Substitutions in an antibody Fv against the heme-binding domain of maize nitrate reductase

The target is the cytochrome b5 heme-binding domain of nitrate reductase [NADH] 1 from Zea mays. The site comprises a glycine-rich loop and neighbouring helices and loops that mix acidic and hydrophobic side chains.

Target sequence: GKEFTMSEVRKHASQESAWIVVHGHVYDCTKFLKDHPGGADSILINAGTDCTEEFDAIHSDKAKALLDTYRIGELI

Starting Fv: VH: QVQLVQSGAEVKKPGASVKVSCKASGYTITFHFMHWVRQAPGQGLEWMGYIYPRRGKTKYNEKFKGKATMTSDTSASTAYMELSSLRSDDTAVYYCARQALGGNYLDYWGQGTTVTVSS VL: DIVMTQSPSTLSASVGDRVTITCKASQSIKDYLAWYQQKPGKAPKLLISDASSLASGVPSRFSGSGSGTEFTLTISSLQPDDFATYFCQQSYDTPRTFGQGTKLEIK

Predicted complex (target, then binder):
Amino acid sequence: GKEFTMSEVRKHASQESAWIVVHGHVYDCTKFLKDHPGGADSILINAGTDCTEEFDAIHSDKAKALLDTYRIGELI
Amino acid sequence: QVQLVQSGAEVKKPGASVKVSCKASGYTITFHFMHWVRQAPGQGLEWMGYIYPRRGKTKYNEKFKGKATMTSDTSASTAYMELSSLRSDDTAVYYCARQALGGNYLDYWGQGTTVTVSS
Amino acid sequence: DIVMTQSPSTLSASVGDRVTITCKASQSIKDYLAWYQQKPGKAPKLLISDASSLASGVPSRFSGSGSGTEFTLTISSLQPDDFATYFCQQSYDTPRTFGQGTKLEIK
């Protein structure tokens, strides 16, 4: 799959382009912002970062499966 | 049991500042947005903004930008809100309120801190 | 800003009555609507999240309904403890906004 650096991920920290890293996987959550149960701010506050700890503290395995539909690549 | 305990009432003169504290117990504050809500005498509730303690990031209602500064100290389990350049129309009760994990509603509220600004 | 308009502003009712309070949003907020109860001198208390989900410990006589722009809070049989002010809040967009409140008084 496609590979990204954290330097590239950090560029995607806005409402127009919001990426997160969870367990080494990179996700483009831009289209999910308005549909996220915790609201767009929960994603946007973490956009451009590795939020593995936040995700594990909040989300279930069901939420993880949904997140996988937004995966765009891997962190290197 | 989750509890938010706020600092005591304050009486201030115009031009002063005040810092309200909100000490949390019964949970770890790191991953919960902490919101601040004000209620002027005889008025409704007005959302002021929040802080996300893990990253120290804030979002303010535009009305309160430059007036309010929200911070937190995770090791002390405490959130703070400072109001600067106080005016008489800053007289209100100020509440802290925790956002639920996985939701966007405010599930626990502090008891409120009355700030009175008078000449 | 999304404007939340509650009606009525004041409601007089007796113990045992069924009451309905409405909240209208100036644009669709989907189901991102919460209801809070506030008694004089006290902090607000969460009653309903996500338009219709009853919060833990809240009596089943409280219910919420609606989506989009129109929402209702219903108390099926008023008890003395229910005389308070009720606020809706949208969390769909920033700034989060409250309705102006509905004061429920004993008649």
């Amino acid at each position: 799959g496609k590979e990204f650096t954290m330097s590239e991920v950090r560029k995607h920290a806005s409402q127009e382009s919001a990426w997160i890293v969870v367990h080494g996987h990179v996700y483009d959550c831009t289209k999910f912002l308005k549909d996220h149960p915790g609201g767009a701010d929960s994603i946007l506050i973490n956009a451009g970062t590795d939020c593995t700890e936040e995700f594990d503290a909040i989300h279930s395995d069901k939420a993880k499966a949904l997140l996988d539909t937004y995966r765009i690549g891997e962190l290197i | 049991q989750v509890q938010l305990v706020q600092s005591g009432a304050e009486v201030k003169k115009p031009g002063a500042s005040v810092k309200v504290s909100c000490k949390a117990s019964g949970y770890t504050i790191t991953f919960h947005f902490m919101h601040w809500v004000r209620q002027a005498p005889g008025q409704g509730l007005e959302w002021m903004g929040y802080i996300y303690p893990r990253r120290g990031k804030t979002k303010y209602n535009e009305k309160f930008k430059g007036k309010a500064t929200m911070t937190s100290d995770t090791s002390a389990s405490t959130a703070y809100m400072e109001l600067s350049s106080l005016r008489s129309d800053d007289t209100a009760v100020y509440y802290c309120a925790r956002q639920a994990l996985g939701g966007n509603y405010l599930d626990y509220w502090g008891q409120g801190t009355t700030v009175t600004v008078s000449s | 800003d999304i404007v939340m308009t509650q009606s009525p502003s004041t409601l007089s009712a007796s113990v045992g009555d069924r009451v309905t309070i409405t909240c209208k949003a100036s644009q669709s907020i989907k189901d991102y609507l919460a209801w809070y109860q506030q008694k004089p001198g006290k902090a607000p208390k969460l009653l309903i999240s996500d338009a219709s989900s009853l919060a833990s410990g809240v009596p089943s006589r409280f219910s919420g309904s609606g989506s989009g722009t129109e929402f209702t809070l219903t108390i099926s049989s008023l008890q003395p403890d229910d005389f308070a002010t009720y606020f809706c809040q949208q969390s769909y967009d920033t700034p989060r906004t409250f309705g102006q409140g509905t004061k429920l008084e004993i008649k």

All structures and changes in binding are computed predictions, untested by experiment. Binder residues carry H: (heavy chain) or L: (light chain), target residues have no prefix, and numbering is sequential along each chain.

In the starting model, H:F33, H:Y52 and H:K57 surround I45, while H:L101 rests on I58. Salt bridges join H:R54 to E53 and E54, H:R55 to E54, H:K59 to D41 and L:K30 to D35. Each variant is built on the running best and compared with it.

Variant 1 is L:Y32→F, at a CDR-L1 tyrosine that hydrogen-bonds to the backbone of K34 and H36. It ranks better and becomes the running best. The phenylalanine only grazes K34, H36 and P37, and H:Y52 loses its hydrogen bond to E54. These losses do not explain the gain, although the hydroxyl may have cost more to desolvate than its bonds repaid.

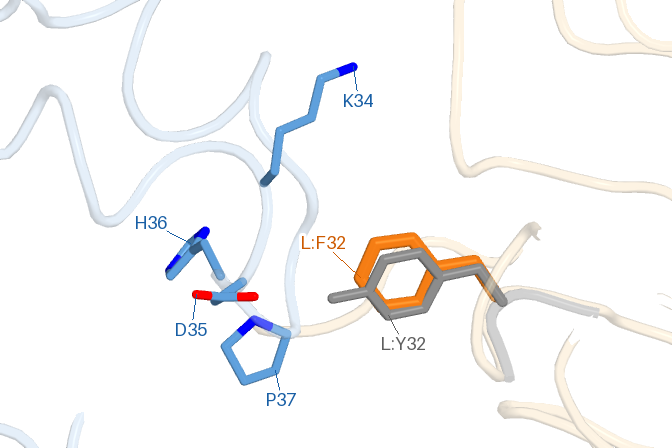
L:Y32→F beside K34, D35, H36 and P37, with the old side chain gray, the new one orange and target residues blue. Throughout, dashed lines are the polar contacts of just the one model drawn; the description keeps to bonds found in a majority of the models.

Variant 2, H:G103→R, replaces a CDR-H3 glycine in faint contact with G38. It ranks slightly better and is kept. The arginine merely brushes P37 and G38 and forms no salt bridge, so the benefit may come from restricting a flexible loop.

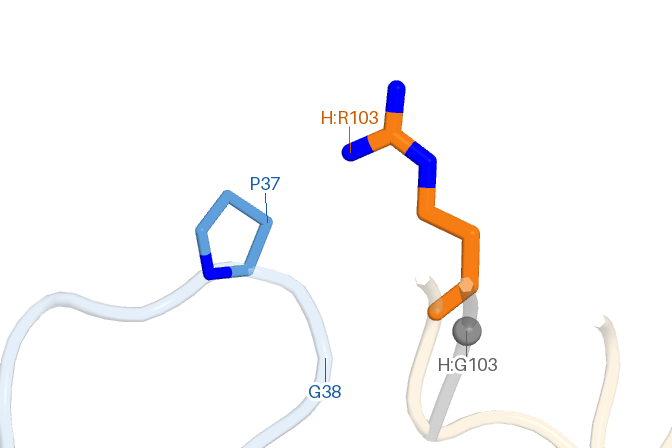
H:G103→R beside P37 and G38.

Variant 3 is H:R54→K + H:G102→D. The CDR-H2 arginine pairs with E53 and E54, and the CDR-H3 glycine bonds to G38, backbone to backbone. The pair ranks better and is carried forward. The lysine bridges only to E53, while the aspartate keeps the G38 bond, hydrogen-bonds to H36 and lies against I58. These added contacts plausibly help, but this variant does not separate the two substitutions.

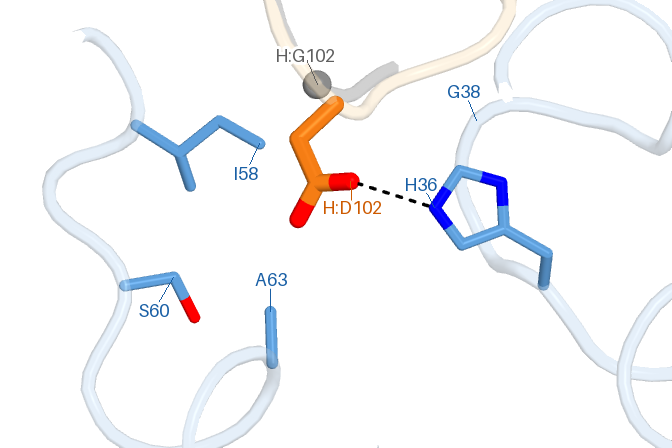
H:G102→D with H36, G38, I58, S60 and A63.

Variant 4 combines H:M34→L + H:A100→I + H:L106→F + L:Y92→W, at positions in CDR-H1, CDR-H3 and CDR-L3 without persistent target contact. The result is slightly better, and all four are retained. Only the tryptophan reaches the target, lightly, at K34. Elsewhere, H:Y52 engages N46 and the H:L101 backbone bonds to S42, while the H:D102 bond to H36 and the H:L101 contact with A57 disappear. The loops may be settling differently.

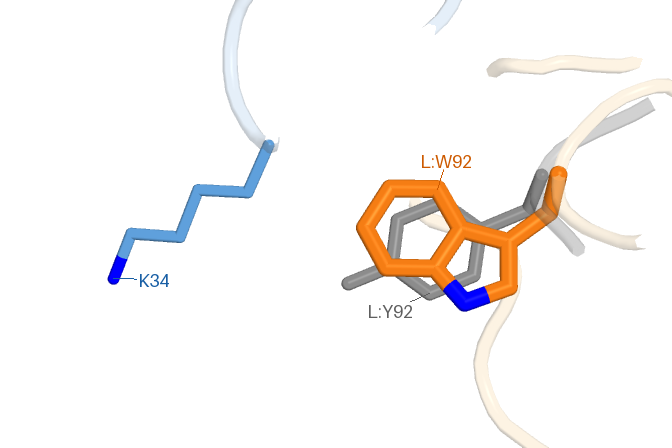
L:Y92→W beside K34.

Variant 5 is H:K54→H + H:T58→A + H:R103→M + L:D31→K. In the running best, H:K54 pairs with both E53 and E54, H:R103 skims P37 and G38, and the other two make no lasting contact. It ranks worse and is dropped. The histidine hydrogen-bonds to E54 without forming salt bridges, and the methionine remains peripheral. Lost charge pairing may contribute, though any of the four could be responsible.

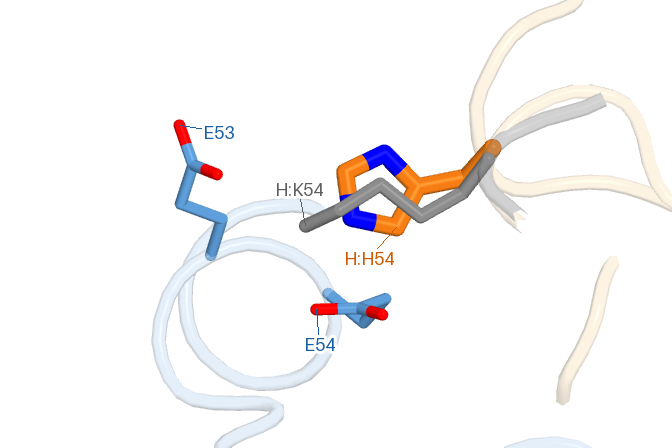
H:K54→H beside E53 and E54.

Variant 6 is H:K57→F + H:D102→N + H:R103→G. The lysine lies on I45, the aspartate holds G38 and I58, and the arginine grazes P37 and G38. This combination ranks far worse and is discarded. The phenylalanine still covers I45, but the asparagine bonds to the I58 backbone instead of G38, and H:K54 loses its bridge to E53. A shifted CDR-H3 and less positive charge near an acidic surface are both possible causes.

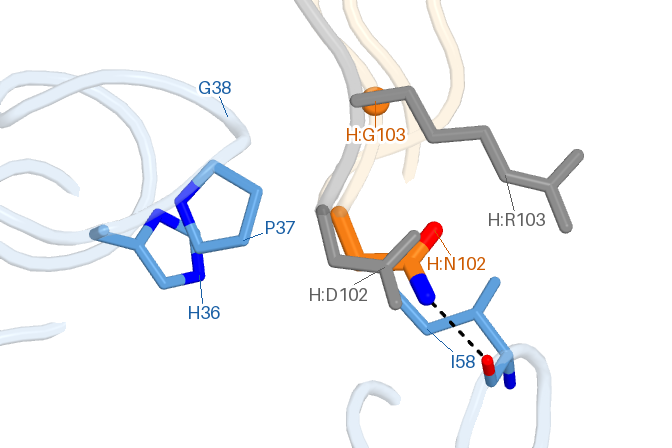
H:D102→N + H:R103→G with H36, P37, G38 and I58.

Variant 7, H:R103→K, exchanges the arginine at the edge of P37 and G38 for another cation. The ranking is essentially unchanged, so arginine stays. Lysine makes the same faint contacts, suggesting that the guanidinium group has no special role.

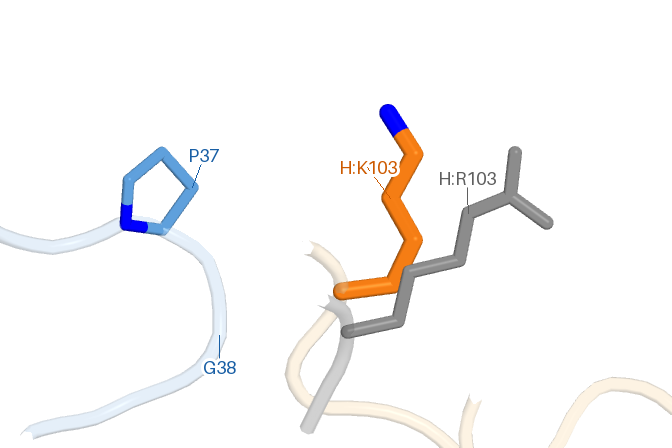
H:R103→K beside P37 and G38.

Variant 8, H:L101→I, alters a leucine that sits against S42, E54 and I58. It ranks about the same and is not adopted. Isoleucine loses E54 but keeps the other packing and the backbone bond to S42, so either aliphatic shape appears to fit.

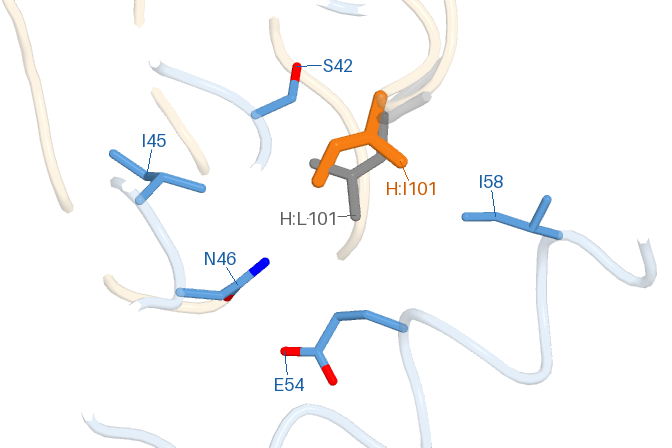
H:L101→I with S42, I45, N46, E54 and I58.

Variant 9 is H:K54→H + H:I100→A + L:D31→N + L:R96→W. Of these residues, only the lysine steadily contacts the target, at E53 and E54. The variant ranks far worse and is set aside. Histidine again trades salt bridges for a hydrogen bond to E54, while H:Y52 releases N46 and H:F33 releases D41. The other new residues stay off the target, so any harm from them is presumably indirect, perhaps through loop support or chain pairing.

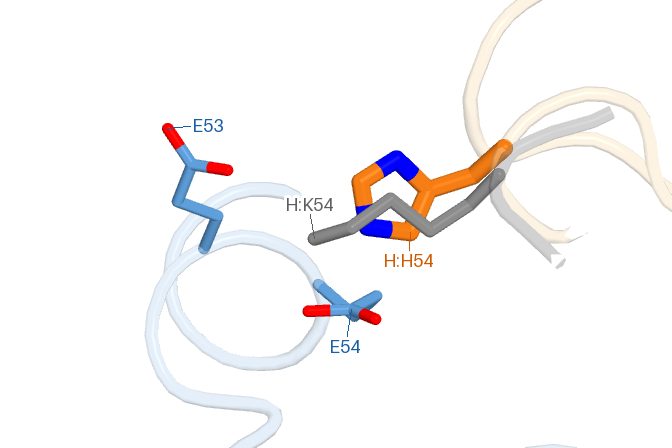
H:K54→H with E53 and E54.

Variant 10 makes H:K54→H alone, at the same partner of E53 and E54. It ranks roughly level with the running best, which keeps lysine. The histidine's hydrogen bond to E54 may offset the lost salt bridges. By itself, this substitution therefore does not account for variants 5 and 9.

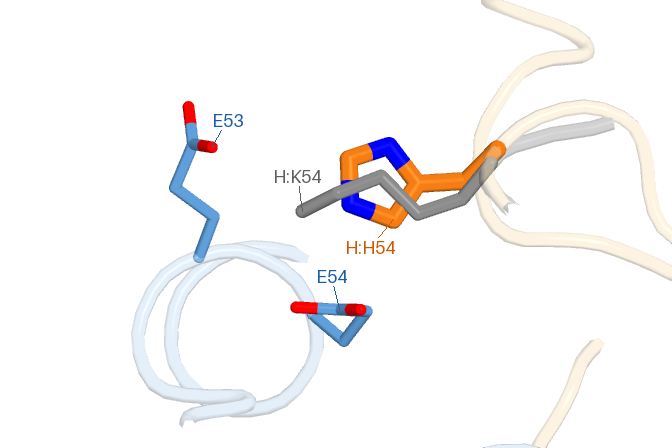
H:K54→H next to E53 and E54.

Variant 11, H:R103→L, removes the charge bordering P37 and G38. There is no clear change in rank, and arginine remains. Leucine touches the same residues just as lightly, which suggests that having a side chain here matters more than its charge.

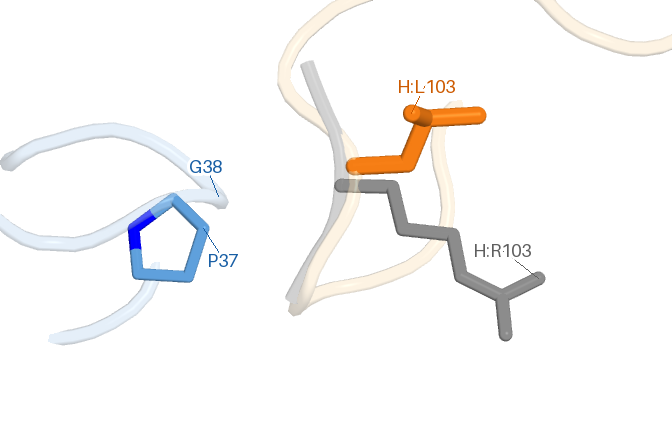
H:R103→L beside P37 and G38.

Variant 12 restores starting residues through H:D102→G + H:R103→G + L:F32→Y. The aspartate contacts G38 and I58, while the other two skim the loop around P37. It ranks worse and is not kept. The tyrosine now lies on G38 without its original hydrogen bonds. H:G102 bonds to S42 and loses I58, and the bonds from H:Q99 to G38 and H:L101 to S42 vanish, consistent with a rearranged CDR-H3.

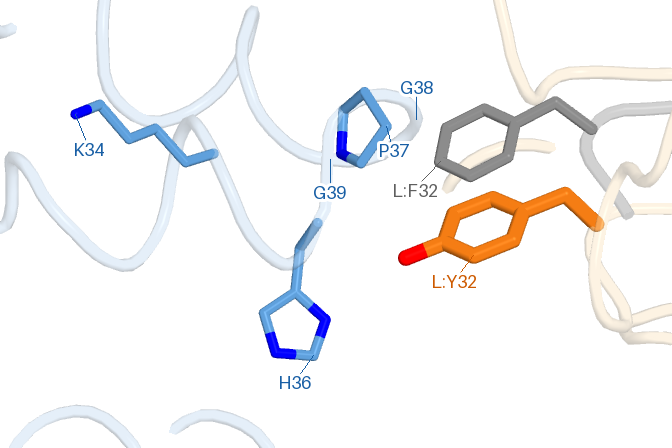
L:F32→Y with K34, H36, P37, G38 and G39.

Variant 13 is H:T58→A + H:R103→K + L:T94→S. H:T58 has no stable target contact, H:R103 brushes P37 and G38, and L:T94 in CDR-L3 just reaches D41. Ranking better, it becomes the running best. The lysine keeps the light contacts, and neither alanine nor serine engages the target. The contacts do not explain the improvement.

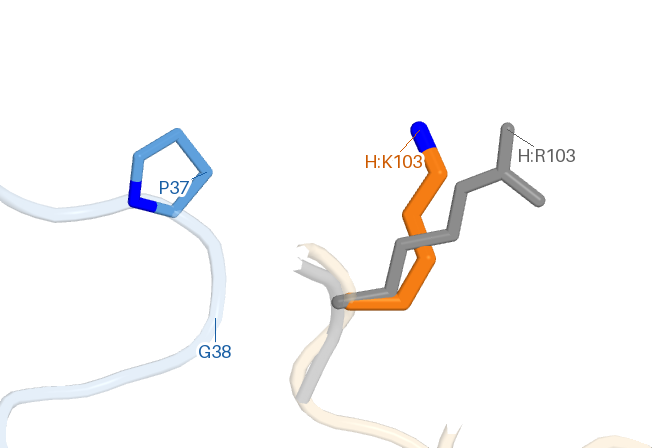
H:R103→K next to P37 and G38.

Variant 14 makes H:D102→G alone, at the residue that bonds to G38 and leans on I58. It ranks worse, so aspartate stays. Glycine bonds to S42 instead, and the H:Q99 and H:L101 hydrogen bonds are lost as in variant 12, along with that from H:Y50 to D41. The aspartate side chain probably both covers I58 and holds the loop in register.

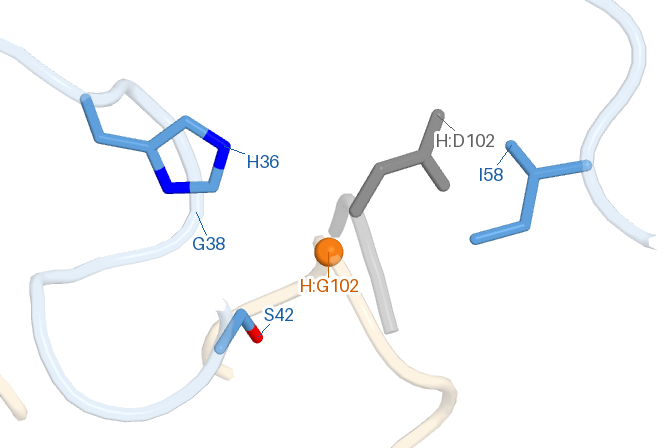
H:D102→G with H36, G38, S42 and I58.

Variant 15 is H:K54→R + H:D102→G + H:K103→G + L:W92→Y. Beforehand, H:K54 pairs with E53, H:D102 holds G38 and I58, H:K103 grazes P37 and G38, and L:W92 rests on K34. These reversions rank worse and are dropped. Arginine bridges to both E53 and E54, but the tyrosine scarcely reaches K34, and CDR-H3 loses its bonds to P37 and G38. Glycine at H:102 likely contributes, given variant 14.

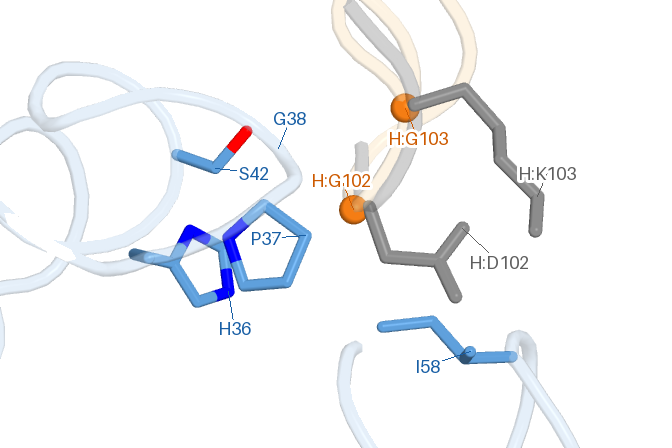
H:D102→G + H:K103→G with H36, P37, G38, S42 and I58.

Variant 16 applies H:K54→H to the current running best, in which the lysine pairs only with E53. It probably ranks worse, and lysine is retained. Histidine bonds to E54, while H:F33 loses D41 and H:D102 loses its G38 bond. Together with variant 10, this suggests that histidine at best matches lysine, depending on the surrounding residues.

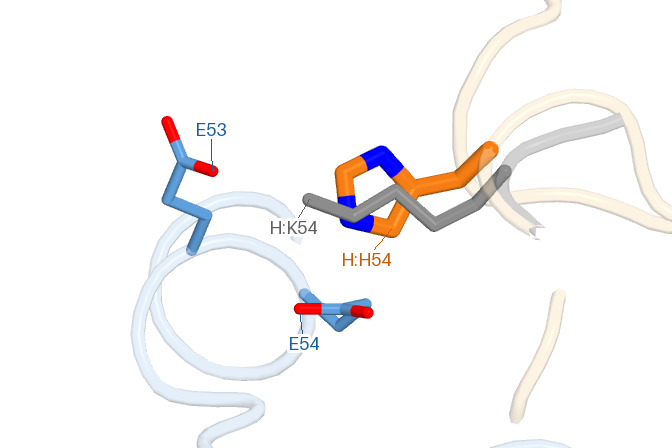
H:K54→H alongside E53 and E54.

The overall best is variant 13, which ranks far better than the start and has a moderately confident predicted interface. It carries H:M34→L + H:R54→K + H:T58→A + H:A100→I + H:G102→D + H:G103→K + H:L106→F + L:Y32→F + L:Y92→W + L:T94→S.

Final Fv: VH: QVQLVQSGAEVKKPGASVKVSCKASGYTITFHFLHWVRQAPGQGLEWMGYIYPKRGKAKYNEKFKGKATMTSDTSASTAYMELSSLRSDDTAVYYCARQILDKNYFDYWGQGTTVTVSS VL: DIVMTQSPSTLSASVGDRVTITCKASQSIKDFLAWYQQKPGKAPKLLISDASSLASGVPSRFSGSGSGTEFTLTISSLQPDDFATYFCQQSWDSPRTFGQGTKLEIK

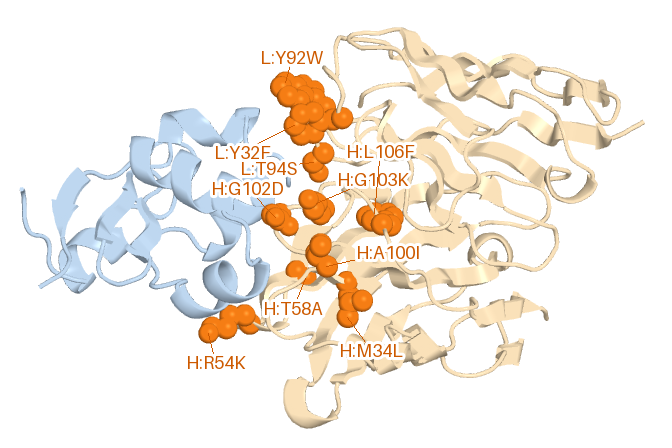
The final complex, with the target pale blue, the binder pale orange and side chains that differ from the start shown as orange spheres.

The predictions favor a binder with an aromatic centre and a positively charged rim. H:F33 and H:Y52 cover I45, H:Y50 bonds to D41, and H:F31 lies against E53 and E54. Around them, H:K54 pairs with E53, H:R55 with E54, H:K59 with D41 and L:K30 with D35. Of these positions only H:54 is varied, so the others are supported by modelled contacts alone.

In CDR-H3, the predictions favor leucine or isoleucine at H:101 against S42 and I58, and aspartate at H:102 against G38 and I58. At H:103, arginine, lysine and leucine rank alike, with arginine slightly ahead of glycine. Phenylalanine is preferred to tyrosine at L:32. The clearest thing to avoid is glycine at H:102, and histidine at H:54 offers no predicted gain. H:K57→F, H:D102→N, H:I100→A, L:D31→N and L:R96→W also warrant caution, although each appears only within a combination that ranks far worse.